# Side-chain changes in a minibinder against a barstar domain protein

The target was a barstar (barnase inhibitor) domain-containing protein from Thermoplasmata.

Target sequence: MERIPLVYISEGMIVDDEGRVIEDWKKRMGRFGEIYIIDIDGVERNEPNLDLYQRIYRKKWIDSFPRCFEDVMDLVISGADKVVIRRSFDGMDRVFREVDVELYLSISDETEIGMHNWSGYILFIEDKSLKIPEDLDNIYIVARHKDFIDLDMLDDRVKGIIYPLWEMEP

Starting binder sequence: MKKHFLLSLLEYLINAPRVKYEYMVNFFEVYIEIYGKDLPKEATILYKVILEIGEKKGEDELIKKLKEIYESYKKANN

The predicted pose of the binder on its target:
Amino acid sequence: MERIPLVYISEGMIVDDEGRVIEDWKKRMGRFGEIYIIDIDGVERNEPNLDLYQRIYRKKWIDSFPRCFEDVMDLVISGADKVVIRRSFDGMDRVFREVDVELYLSISDETEIGMHNWSGYILFIEDKSLKIPEDLDNIYIVARHKDFIDLDMLDDRVKGIIYPLWEMEP
Amino acid sequence: MKKHFLLSLLEYLINAPRVKYEYMVNFFEVYIEIYGKDLPKEATILYKVILEIGEKKGEDELIKKLKEIYESYKKANN
């Protein structure tokens, strides 16, 4: 079971859930090799922090709400190792043909499970009531608080859990 | 939650020349997915306004209403 730290980016800075800059995020990362980034500037304004990604020397999951093929290409060129797609868009077929990066679908409900060969799936949870679709594998659980994750309810289809860097223990 | 994040979102929505009703709904649905229970009450109210006006009165009236809300919210936060 992988544990992956979650951070936000807002106004070009790595921040916690209250928007406070995490100045020592590198020290807090310690031995964690991967980081999951929700880029609020991308989500809200389609202005992902492409230059900042290049300066984060870890494997990066970028969750920035890309809306078109060009948005995905920008992320890949800027060093995203794994790209999270929240909503399919016209041109998704082209992404799968032309982009050589892991693509994860963030599931909002089961009707959005696409016809594409996704690398895996992201499931956001807000409490310990977890429902994993039976036909899916390679699932990563994202929680805004560690306490939403019930380890006893996870099965081997869940490959990792993603929760805030400031709630991680070495 | 950042100070004035709703103000920034409203400013984007009312000034984006190609933002359509469907995109506004998608923005808010993703926004709700990210923030969950931490979402401010004002954001929930705004989402309901967008759904109601966009469905019943169309995009032009929605944009007009969003501008009114933006100006009112901007005054309240000055």

Every structure and outcome here is a computed prediction, with no binding measurements involved.

## F27->K + K37->N

Binder F27 sat in helix 2 and K37 in the following loop. Neither had identifiable partners, because the starting design, the first template, could not be placed reliably on the target. The two substitutions reduced predicted affinity. Placement stayed uncertain, so no contact explained the loss.

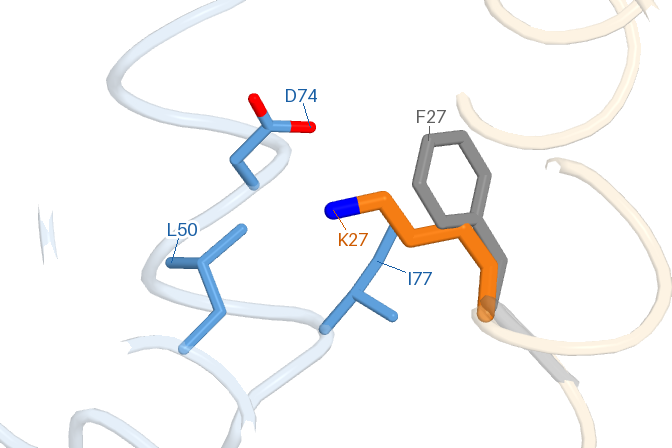
F27->K near target L50, D74 and I77, with the old binder overlaid on the new pose (old side chain gray, new orange, target residues blue). Dashes in these pictures mark polar contacts in a single prediction; the text counts only contacts that most of the models share.

## D38->N

This change removed the charge from binder loop residue D38, whose partners were unknown. With it applied, modelled contact with the target persisted about unchanged. N38 grazed target R144, apparently too lightly to matter, and the template was kept.

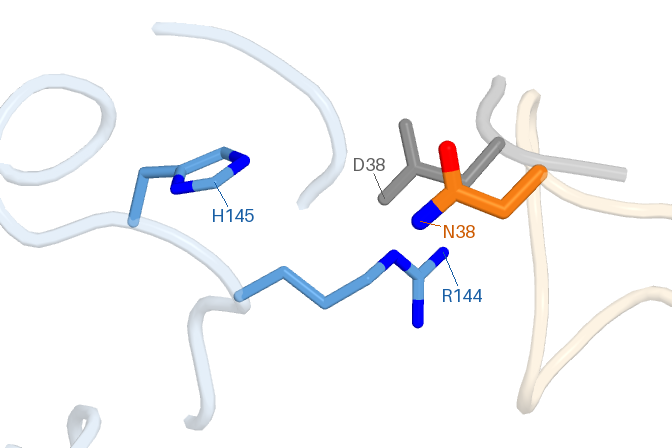
D38->N with target R144 and H145.

## E33->W + D38->E

Binder E33 in helix 2 became aromatic and D38 became a longer acid, both without established contacts beforehand. On this prediction, the pair made binding essentially no different. Neither new residue could be located dependably against the target.

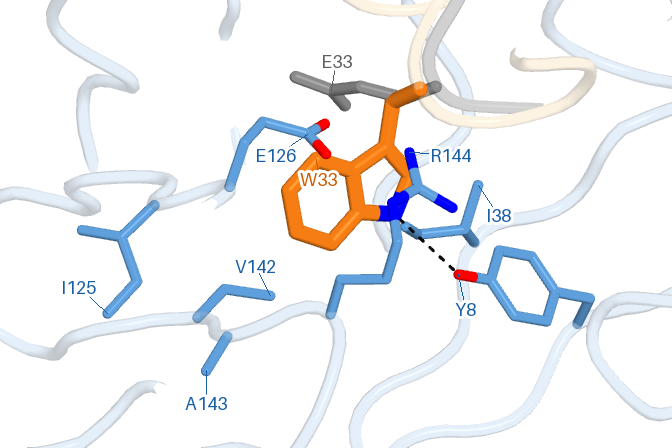
E33->W with target Y8, I38, E126 and R144, the old binder overlaid.

## E33->A

Here binder E33, still without a known partner, was trimmed to a methyl group. The substitution lowered predicted affinity, and the docking remained unresolved. Charge loss alone seemed an insufficient explanation, since the tryptophan variant had also lacked this acid.

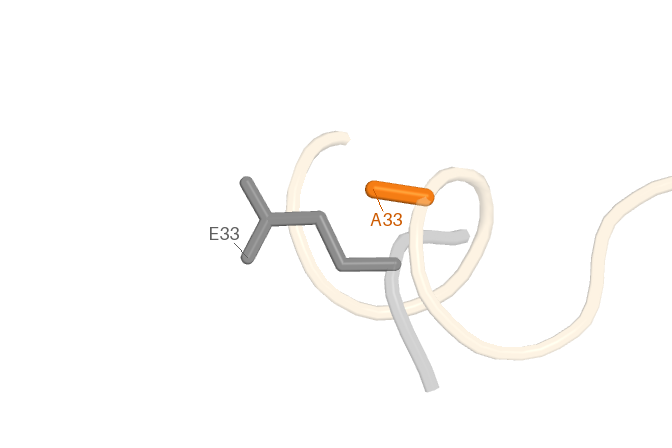
E33->A with the old binder overlaid and no target residue close enough to draw.

## L10->E + A16->S

Binder L10 in helix 1 and A16 in the next loop, neither with assignable contacts, both became polar. Modelled contact with the target weakened. No trustworthy arrangement emerged to show which change was responsible.

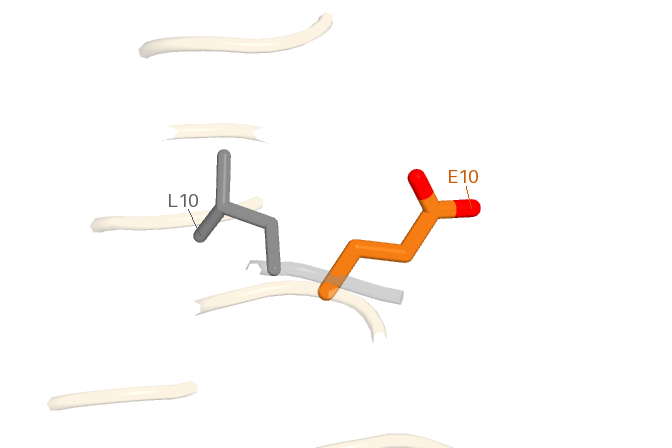
L10->E, with no target residue within drawing range.

## F5->Y

A hydroxyl was added to binder F5, a helix 1 residue with no defined partners. Predicted binding came out about the same. Y5 brushed target S10, E11 and E44 without forming a hydrogen bond, so the hydroxyl probably had little to offer. The change was not retained.

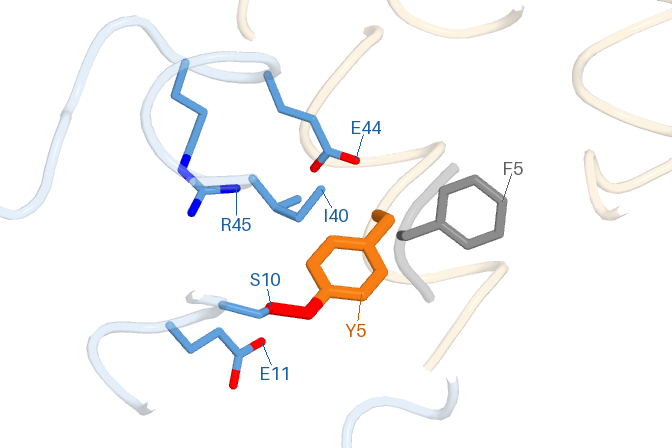
F5->Y with target S10, E11, I40, E44 and R45.

## V30->E + I32->M

Two branched hydrophobic residues in binder helix 2 were replaced, their contacts undetermined. The substitutions reduced computed affinity. The binder still had no settled position, leaving the cause open.

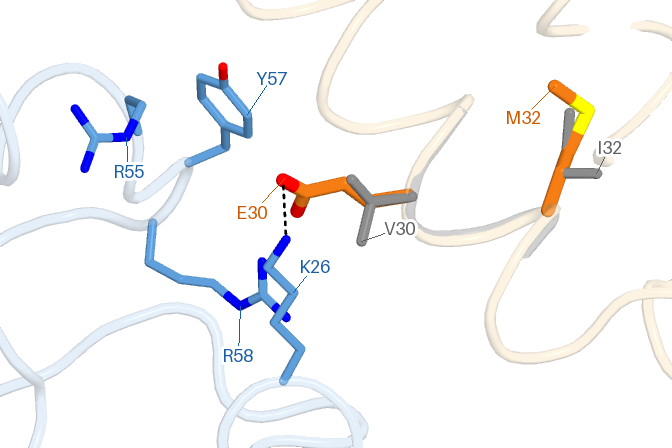
V30->E + I32->M near target K26, R55, Y57 and R58, the old binder overlaid.

## Y35->D

Binder Y35 in helix 2, with no known target neighbors, exchanged its ring for a short acid. Predicted contact with the target stayed much as it was. The complex was too uncertain to show what either residue did.

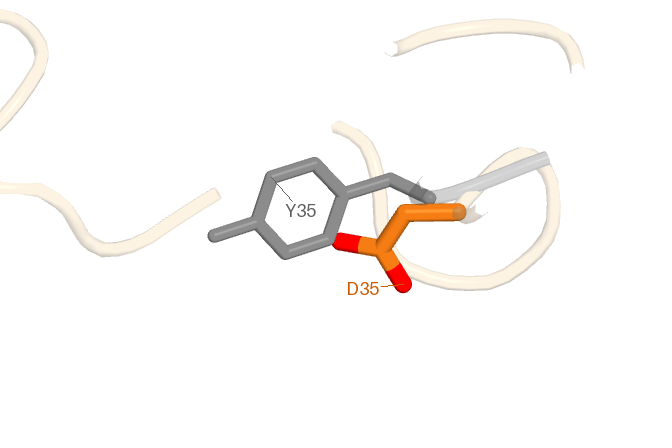
Y35->D with the old binder overlaid and no target residue near enough to show.

## M1->R

The binder's N-terminal methionine, whose surroundings were unresolved, took on a positive side chain. On this prediction, binding became weaker. R1 had no dependable contacts to account for that.

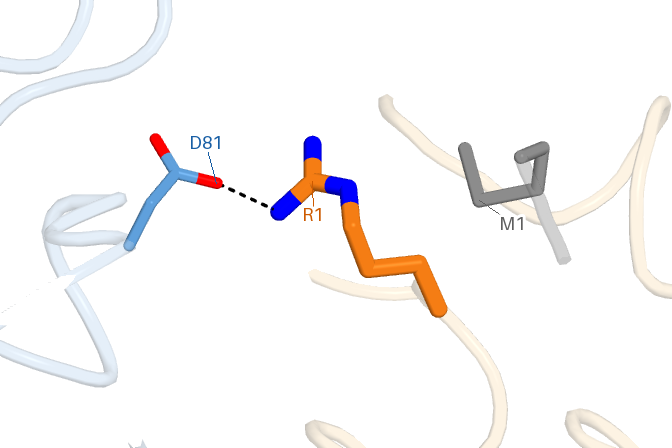
M1->R near target D81, the old binder overlaid.

## K2->A + V30->N

Binder K2 near the terminus lost its side-chain charge and V30 became an amide, neither having had traceable partners. The substitutions decreased predicted affinity, again without a credible docking. Both variants that made position 30 strongly polar had fared worse, though each carried a second change.

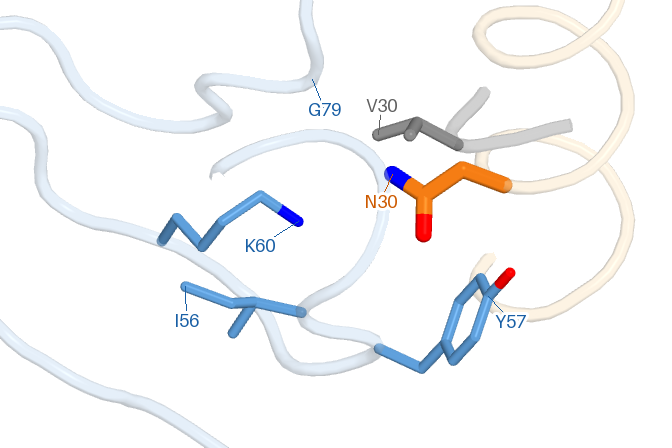
V30->N near target I56, Y57, K60 and G79, the old binder overlaid.

## N26->T + F27->Y

These neighbors in binder helix 2 had no assigned contacts, and each acquired a hydroxyl. Overall, modelled contact with the target held about steady. T26 rested against target R87 and S88 and hydrogen-bonded to S88, while Y27 lay against target F65 and R67. These plausible interactions brought no clear predicted gain, and the template stood.

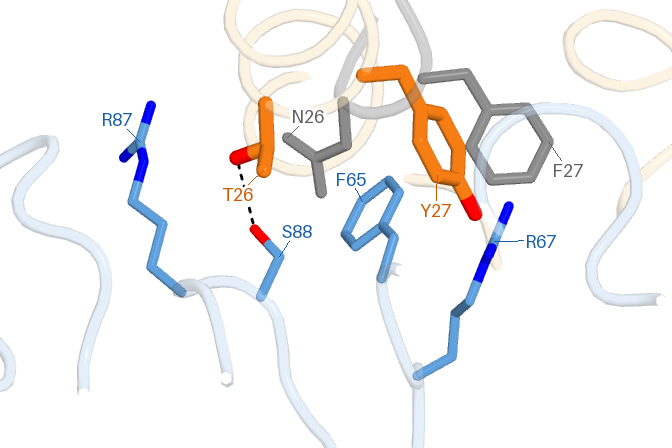
N26->T + F27->Y with target F65, R67, R87 and S88.

## V30->T + I34->F

Binder V30 became a similarly shaped alcohol and I34, one turn along, became aromatic. Their earlier contacts were unknown. Predicted binding was roughly no different. Neither new side chain touched the target consistently, which may be why so little changed.

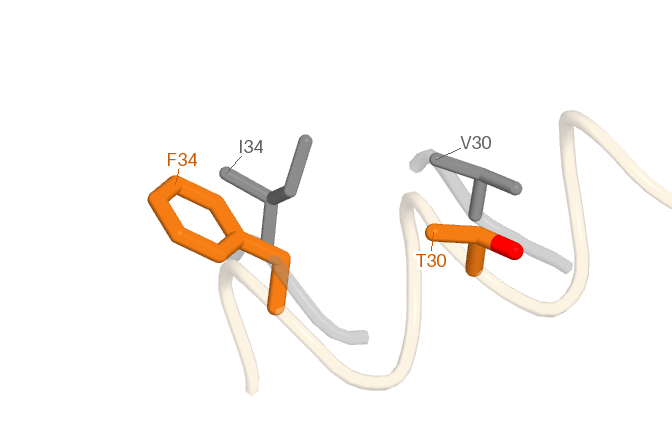
V30->T + I34->F with the old binder overlaid and no target residue in drawing range.

## M1->L + F27->L

Leucine replaced binder M1 and F27, neither of which had a known place at the interface. The substitutions reduced expected affinity. The geometry remained doubtful, but keeping both positions hydrophobic evidently did not preserve the template's standing.

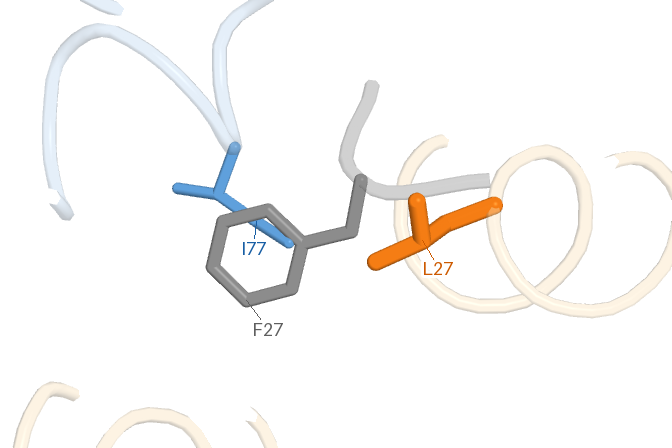
F27->L near target I77, the old binder overlaid.

## K2->V

Binder K2, with no identified partner, became a small hydrophobic residue. Computed contact with the target was largely unchanged. No reliable complex resulted, so this said little about the lysine's role, and the template remained.

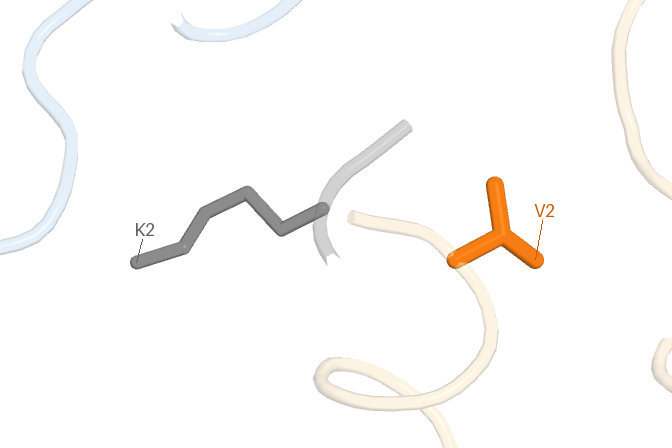
K2->V with the old binder overlaid and no target residue close enough to show.

## F5->M + E29->L

Binder F5 lost its ring and E29 in helix 2 lost its charge, both from unresolved surroundings. On this prediction, the pair made binding weaker. With no firm placement, neither change could be singled out.

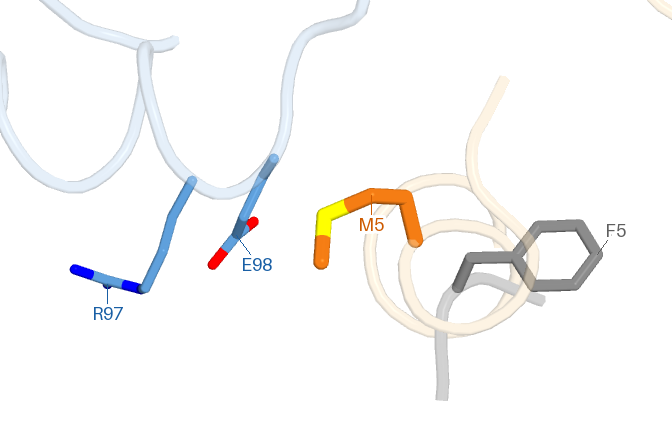
F5->M near target R97 and E98, the old binder overlaid.

## N26->D + F27->I

Binder N26 became an acid and F27 a beta-branched aliphatic residue. Neither had definable contacts in the template. The substitutions greatly enhanced predicted affinity, and this variant became the new template.

The binder now had a defined position, with D26 against target F65 and I27 lightly touching target V43, E44, F65 and R67. The added negative charge may have suited the nearby target arginines, and isoleucine may have fitted this surface better than the other side chains tried at 27. Hydrophobicity alone was an unlikely explanation, given the leucine variant. Neither change was tested separately, so the credit belonged to the pair.

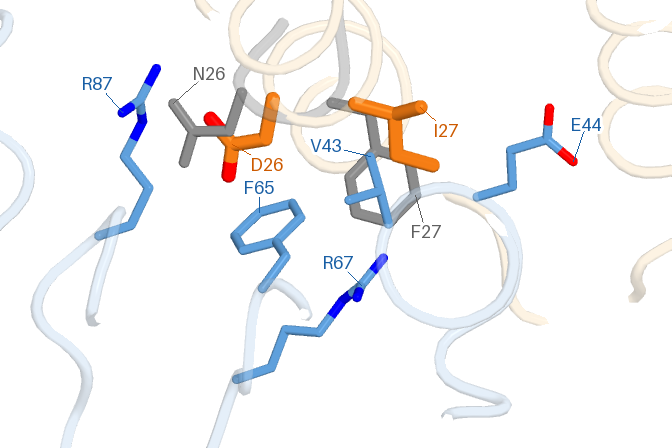
N26->D + F27->I with target V43, E44, F65, R67 and R87.

## I14->V + Y31->L

In the new template, binder I14 in helix 1 had no persistent contact with the target. Binder Y31 in helix 2 lay against target E44 and hydrogen-bonded to it. With both changes applied, modelled contact with the target strengthened, and both were carried forward.

V14 stayed out of steady contact, while L31 packed against target V43, trading a polar interaction for an aliphatic one. Elsewhere, binder D26 gained a hydrogen bond to target S88, and binder E29 and V30 settled against target R87. Binder E29 lost its salt bridge to R87, however, and binder I34 left target R86.

The smaller leucine plausibly let helix 2 reseat itself on the hydrophobic V43. An indirect contribution from V14 could not be excluded.

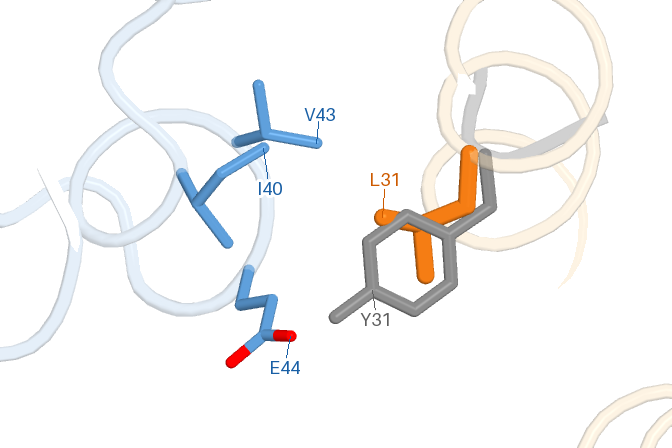
Y31->L with target I40, V43 and E44.

## Y12->A

Binder Y12 in helix 1 had rested against target R45, and this change removed its ring. On this prediction, binding became stronger, and the change was kept.

A12 contacted both target E44 and R45. Binder S8 gained a backbone hydrogen bond with R45, binder K2 formed a salt bridge with target E11, and binder I34 returned to target R86. In exchange, binder D26 lost a salt bridge to target R87 and its hydrogen bond to target S88, and binder E29 no longer packed against R87.

The tyrosine had probably held helix 1 away from the target, and a methyl group allowed a closer approach. Since this was a lone change, the predicted gain could be assigned to it.

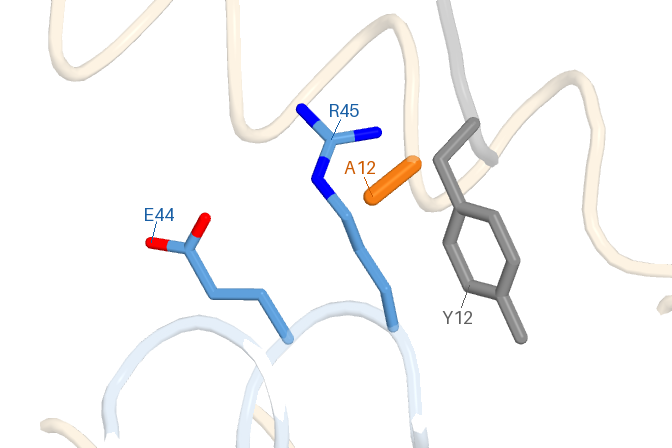
Y12->A with target E44 and R45.

## What this target wants from a binder

The best design combined Y12->A + I14->V + N26->D + F27->I + Y31->L. It was predicted to bind far better than the starting design, with a confidently modelled interface.

Final binder sequence: MKKHFLLSLLEALVNAPRVKYEYMVDIFEVLIEIYGKDLPKEATILYKVILEIGEKKGEDELIKKLKEIYESYKKANN

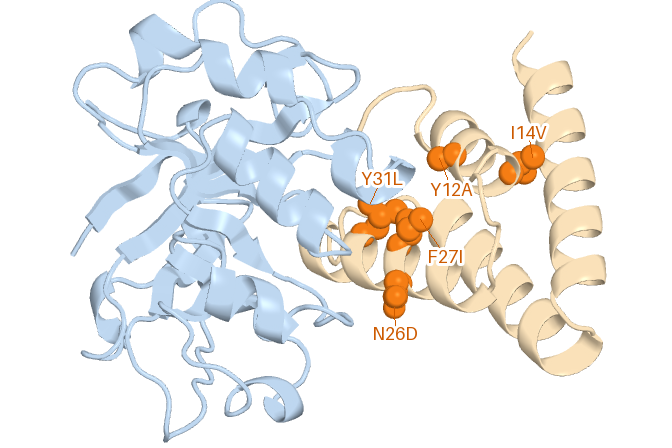
The whole final complex, with the target pale blue, the binder pale orange and side chains differing from the start as orange spheres.

The predictions favored a hydrophobic face on binder helix 2, centered on target V43. Binder V30, L31 and I34 all met that residue, with V30 also reaching target F65 and R86, and I34 reaching target I38 and R86. Binder I27 lay against target E44, and binder Y35 covered target I40 and made a backbone hydrogen bond with target R144. Medium-sized aliphatic side chains appeared to suit 27, 30, 31 and 34, although leucine was no evident substitute for isoleucine at 27.

Acids bordered that face in the model. Binder E33 formed salt bridges with target R86 and R87 and a hydrogen bond with target S108. Binder D38 paired with target R144 and hydrogen-bonded to target H145, while binder D26 sat against target F65. The acids at 33 and 38 were only varied before the binder had a stable placement, so the case for them rested mainly on the final structure.

On helix 1, the predictions favored a small residue at 12, letting binder S8, L9 and A12 lie against target E44 and R45. The terminus added a salt bridge from binder K2 to target E11 and a main-chain hydrogen bond from binder M1 to target D17.

The predictions argued most directly against a bulky ring at binder position 12. More tentatively, because the evidence came from paired changes, they disfavored aromatics at 27 and 31, lysine at 27 and strongly polar residues at 30. Overall they favored compact side chains that let both helices sit close, even at the cost of an individual hydrogen bond or salt bridge.